Q: What is the target, and where does the antibody sit on it?

A: It is a phage protein from Acetobacteraceae, possibly just one domain. The site is a set of strands and their neighbouring loops. These structures and binding outcomes all come from prediction, and none has been measured.

Q: The target sequence is: MSYRTDRRRRQINAKGRPMQLMRPDKSASVTVTAYAPPPQAITLEDGVSVAPFAAQIAATDTAAASYTPARGDWLMDNGRRYTVTDAVPVYDGPALSGWSLIAKGVNNDVTSGLG

The starting antibody Fv is: VH: QVHLVQSGAEVKKPGASVKVSCKASGYPFTKAVIHWVRQAPGQRLEWMGWINADNGETRYSQKFQDRVTITRDTSASTAYMELSSLRSEDTAVYYCALIPLEGYIPTLEIWGQGTMVTVSS VL: DIVMTQSPDSLAVSLGERATINCKSSQNLLHEKLGMNLLAWYQQKPGQPPKLLFYWASFRASGVPDRFSGSGSGTDFTLTISSLQAEDVAVYYCHQRYSSPLTFGGGTKVEIK

How do they meet?

A: Numbering runs sequentially along each chain; binder residues are marked VH or VL, and unmarked residues are the target's. VH His35, VH Trp50 and VL Arg97 gather around the acidic loop at Glu45 and Asp46. The light chain's first binding loop, CDR-L1, covers hydrophobic Ile42, Leu44 and Val50.

Q: What does VL F59L do?

A: VL Phe59, in CDR-L2, rests against Thr85. Predicted affinity holds steady, and the starting design stays. The pose shifts and the leucine meets Asp86, so the ring seems dispensable here.

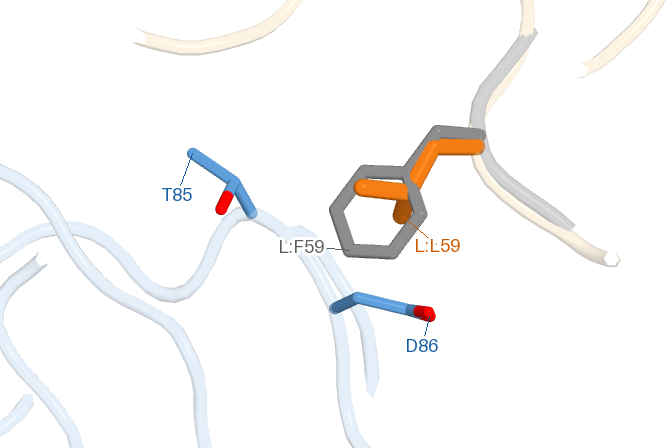
VL F59L near Thr85 and Asp86, with the old side chain gray, the new one orange and target residues blue. In every panel, a dashed line is a polar contact in that particular model; the text goes by what most predictions agree on, which may be fewer bonds.

Q: And VH Y27G?

A: VH Tyr27, in CDR-H1, has no lasting target contact. The mutant performs about the same in silico and is not kept. Glycine makes no contact either, although the pose moves and CDR-H3 loses its backbone hydrogen bonds to Ser49.

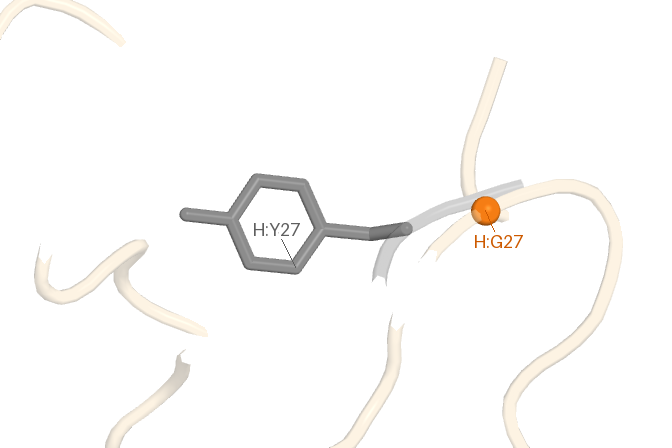
VH Y27G, with no target residue close enough to draw.

Q: What about VL M36E?

A: VL Met36, in CDR-L1, packs against Ile102. Predicted affinity rises, making this the best design so far. In a shifted pose, the glutamate forms salt bridges with Arg71 and Lys104. The backbone of VL Leu34 also hydrogen-bonds to Lys104, and VL Trp56 packs against it. A negative charge probably suits this basic patch better than methionine does.

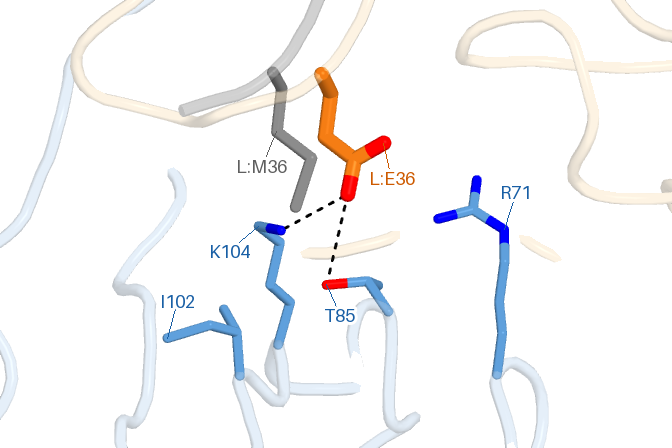
VL M36E with Arg71, Thr85, Ile102 and Lys104.

Q: On that design, what does VH Y104E do?

A: VH Tyr104, in CDR-H3, now lies against Gly105. Predicted binding is essentially unchanged, so the tyrosine stays. The glutamate gains a salt bridge to Arg81 and a backbone hydrogen bond to Val106, which may only offset the lost ring and the cost of stripping water from a charge.

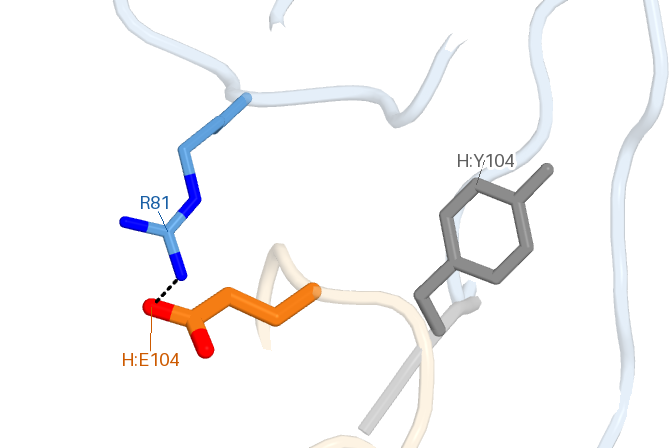
VH Y104E beside Arg81.

Q: How does VL E36Q fare?

A: VL Glu36 pairs with Arg71 and Lys104. The mutation is predicted to impair binding and is dropped. Glutamine finds no stable contact, the pose shifts, and VL Leu34 and VL Trp56 let go of Lys104. Since glutamine is nearly the same shape but neutral, the charge is probably what matters.

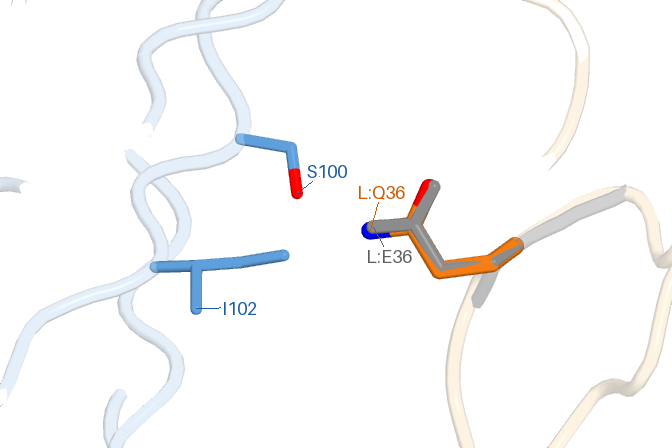
VL E36Q with Ser100 and Ile102.

Q: What about VH G103S together with VL E36F?

A: VH Gly103, in CDR-H3, grazes Ser49 and Val50, while VL Glu36 holds its salt bridges. The mutant underperforms in silico and is set aside. The serine makes backbone hydrogen bonds with Ser49 and Ala51, but the phenylalanine only brushes Thr85, and the Lys104 contacts disappear. The missing charge is the likely cause, though the two mutations are not separated.

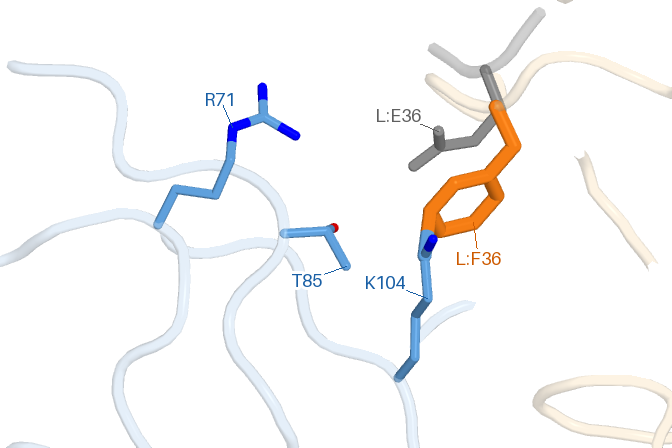
VL E36F with Arg71, Thr85 and Lys104.

Q: What happens with VL S62I?

A: VL Ser62, in CDR-L2, makes no consistent target contact. Predicted affinity stays level, and the serine remains. Isoleucine presumably has nothing within reach to pack against.

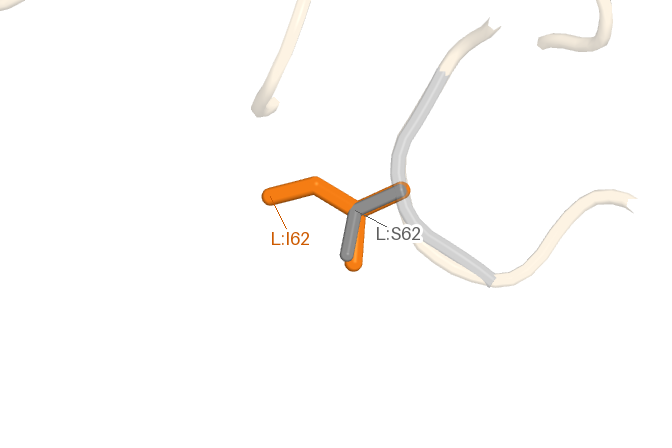
VL S62I, with no target residue close enough to draw.

Q: And VL S100K?

A: VL Ser100, in CDR-L3, just brushes Glu45. No real change in binding is predicted, so it is not adopted. The lysine is equally peripheral and forms no salt bridge; merely lying near an opposite charge seems insufficient.

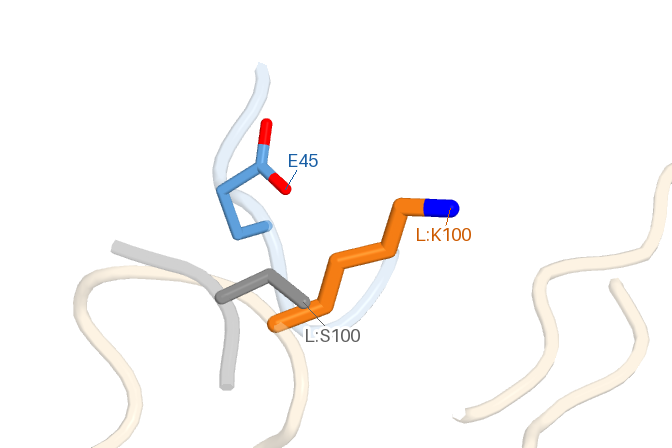
VL S100K near Glu45.

Q: What if VH Y104E is combined with VL E36M?

A: VH Tyr104 touches Gly105, and VL Glu36 bridges Arg71 and Lys104. Predicted affinity falls, and neither mutation is kept. In the altered pose, VH Glu104 lies against Ala51 and Asn108, while the methionine returns to Ile102 and the grip on Lys104 is lost. VH Y104E alone makes little difference, which points to VL E36M.

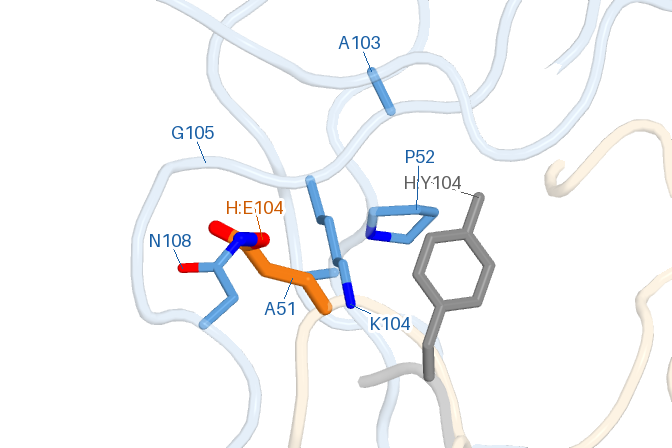
VH Y104E with Ala51, Pro52, Ala103, Lys104, Gly105 and Asn108.

Q: How about VL Y98H?

A: VL Tyr98, in CDR-L3, scarcely reaches Glu45. The mutant is on a par with the best design so far in silico and does not replace it. Histidine is just as marginal, suggesting this side chain contributes little.

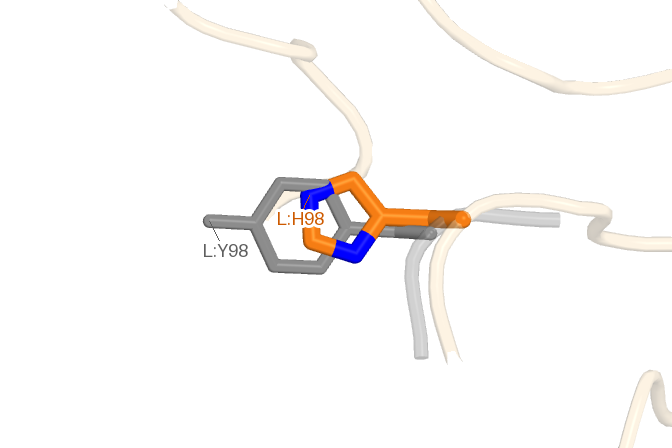
VL Y98H, with no target residue close enough to draw.

Q: What does VL L102F do?

A: VL Leu102, in CDR-L3, packs against Glu45 and Asp46. The mutation is predicted to improve binding and is carried forward. Phenylalanine touches the same residues, but the pose adjusts: VL Tyr55 hydrogen-bonds to Thr83, VL Lys33 meets Ile42 and VH Leu101 meets Asn108, while VL Leu34 leaves Leu44. The broader ring may seat the loop better, though its own contacts do not explain the gain.

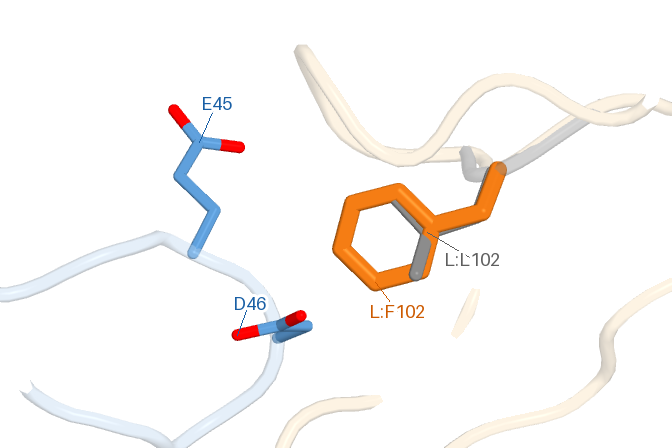
VL L102F with Glu45 and Asp46.

Q: And VH P100K with VH L101V?

A: In CDR-H3, VH Pro100 grazes Val106, and VH Leu101 packs against Val48, Val106 and Asn108. This mutant outperforms the best design so far in silico and takes its place. The lysine still hardly touches Val106, but the valine makes backbone hydrogen bonds with Asn107 and Asn108. VH Gly103 gains one with Val106, VH Tyr104 reaches Tyr82, and VH Val33 meets Val48. The loop probably fits the target's backbone better, but neither mutation can be credited alone.

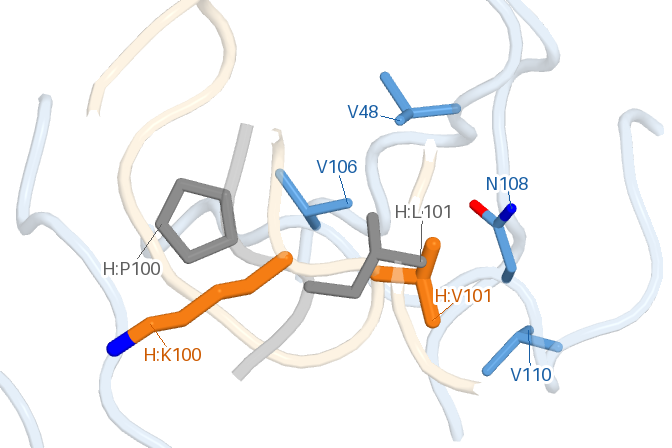
VH L101V and VH P100K with Val48, Val106, Asn108 and Val110.

Q: What about VL E36M with VL F102Y?

A: VL Glu36 now packs against Thr85 and pairs with Lys104, while VL Phe102 lies on Glu45 and Asp46. Predicted affinity falls sharply, and the mutant is discarded. No reliable pose emerges, so its contacts are unknown. Losing the salt bridge plausibly contributes, but the effect of tyrosine's hydroxyl cannot be separated out.

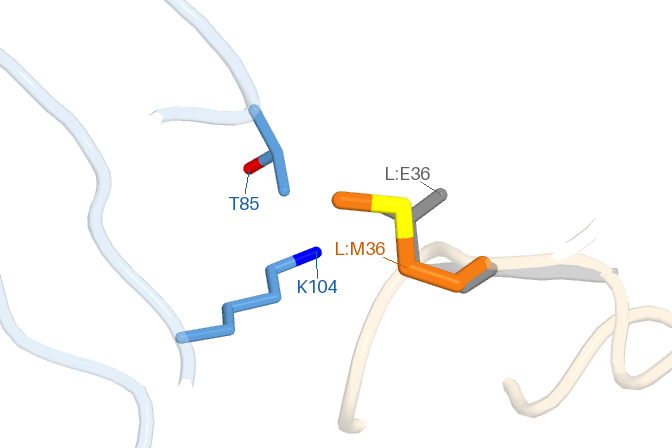
VL E36M with Thr85 and Lys104.

Q: How does VL W56F fare?

A: VL Trp56, in CDR-L2, spans Val50, Thr85 and Lys104. The mutant underperforms by a wide margin in silico, so tryptophan stays. Phenylalanine only skims Val50, the pose shifts, and VH Val101 loses Asn108. A single ring is probably too small to cover this surface.

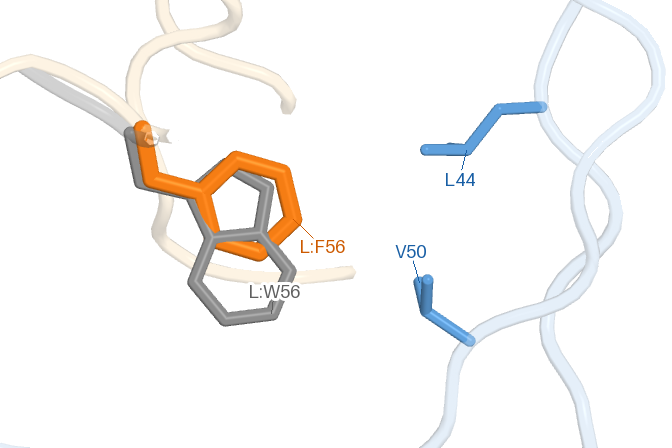
VL W56F with Leu44 and Val50.

Q: And VL F102R?

A: VL Phe102 sits against Glu45 and Asp46. The mutation is predicted to impair binding severely and is rejected. The complex cannot be modelled with confidence. Despite the acidic neighbours, this position seems to need nonpolar packing, perhaps because VL Arg97 already pairs with Asp46.

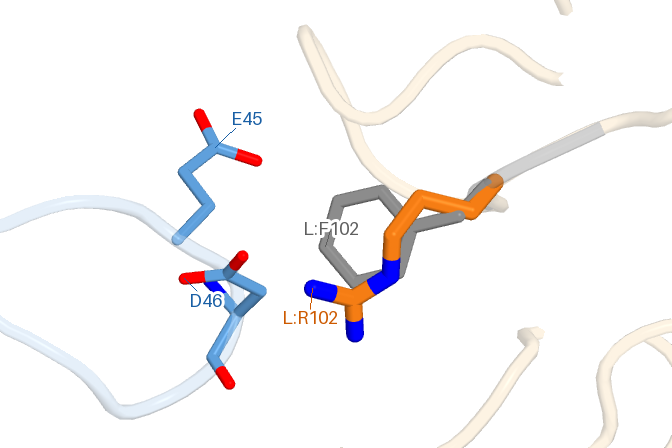
VL F102R with Glu45 and Asp46.

Q: What about VH I99W with VL G35T?

A: VH Ile99, in CDR-H3, packs against Val48, and VL Gly35, in CDR-L1, just reaches Lys104. Predicted affinity falls steeply, and both mutations are dropped. Tryptophan still touches Val48 and threonine hydrogen-bonds to Lys104, but the pose moves, separating VH Val33 from Val48 and VH Val101 from Asn108. Added bulk at either position could be responsible.

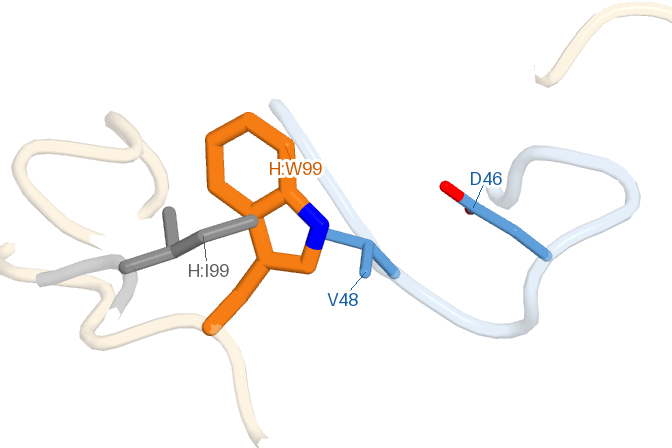
VH I99W with Asp46 and Val48.

Q: Which design is best overall?

A: The one with VL M36E, VL L102F, VH P100K and VH L101V. It far outperforms the starting design in silico, and its interface is predicted with confidence.

Its sequence is: VH: QVHLVQSGAEVKKPGASVKVSCKASGYPFTKAVIHWVRQAPGQRLEWMGWINADNGETRYSQKFQDRVTITRDTSASTAYMELSSLRSEDTAVYYCALIKVEGYIPTLEIWGQGTMVTVSS VL: DIVMTQSPDSLAVSLGERATINCKSSQNLLHEKLGENLLAWYQQKPGQPPKLLFYWASFRASGVPDRFSGSGSGTDFTLTISSLQAEDVAVYYCHQRYSSPFTFGGGTKVEIK

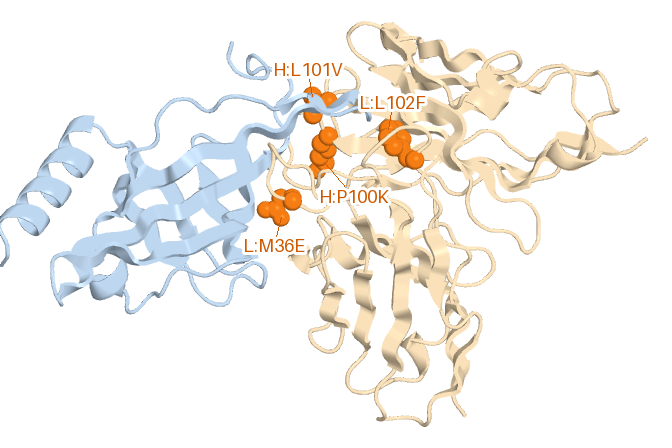
The final complex, with the target pale blue, the binder pale orange and side chains that differ from the start as orange spheres.

Q: What does this target want from a binder?

A: The predictions favor a negative charge at VL position 36 to pair with Lys104, alongside the broad ring of VL Trp56 across Val50, Thr85 and Lys104. At Glu45 and Asp46, they favor phenylalanine at VL position 102. That loop is also held by VH His35, VH Trp50 and VL Arg97, though no mutant tests them. In CDR-H3, they favor VH Lys100 and VH Val101 together, with backbone hydrogen bonds running from Val106 to Asn108.

They disfavor neutralizing VL Glu36, shrinking VL Trp56, placing arginine at VL position 102, or enlarging VH Ile99 and VL Gly35 together. The mutations tried at the fringes make little predicted difference, and a new salt bridge or hydrogen bond does not by itself ensure better predicted binding.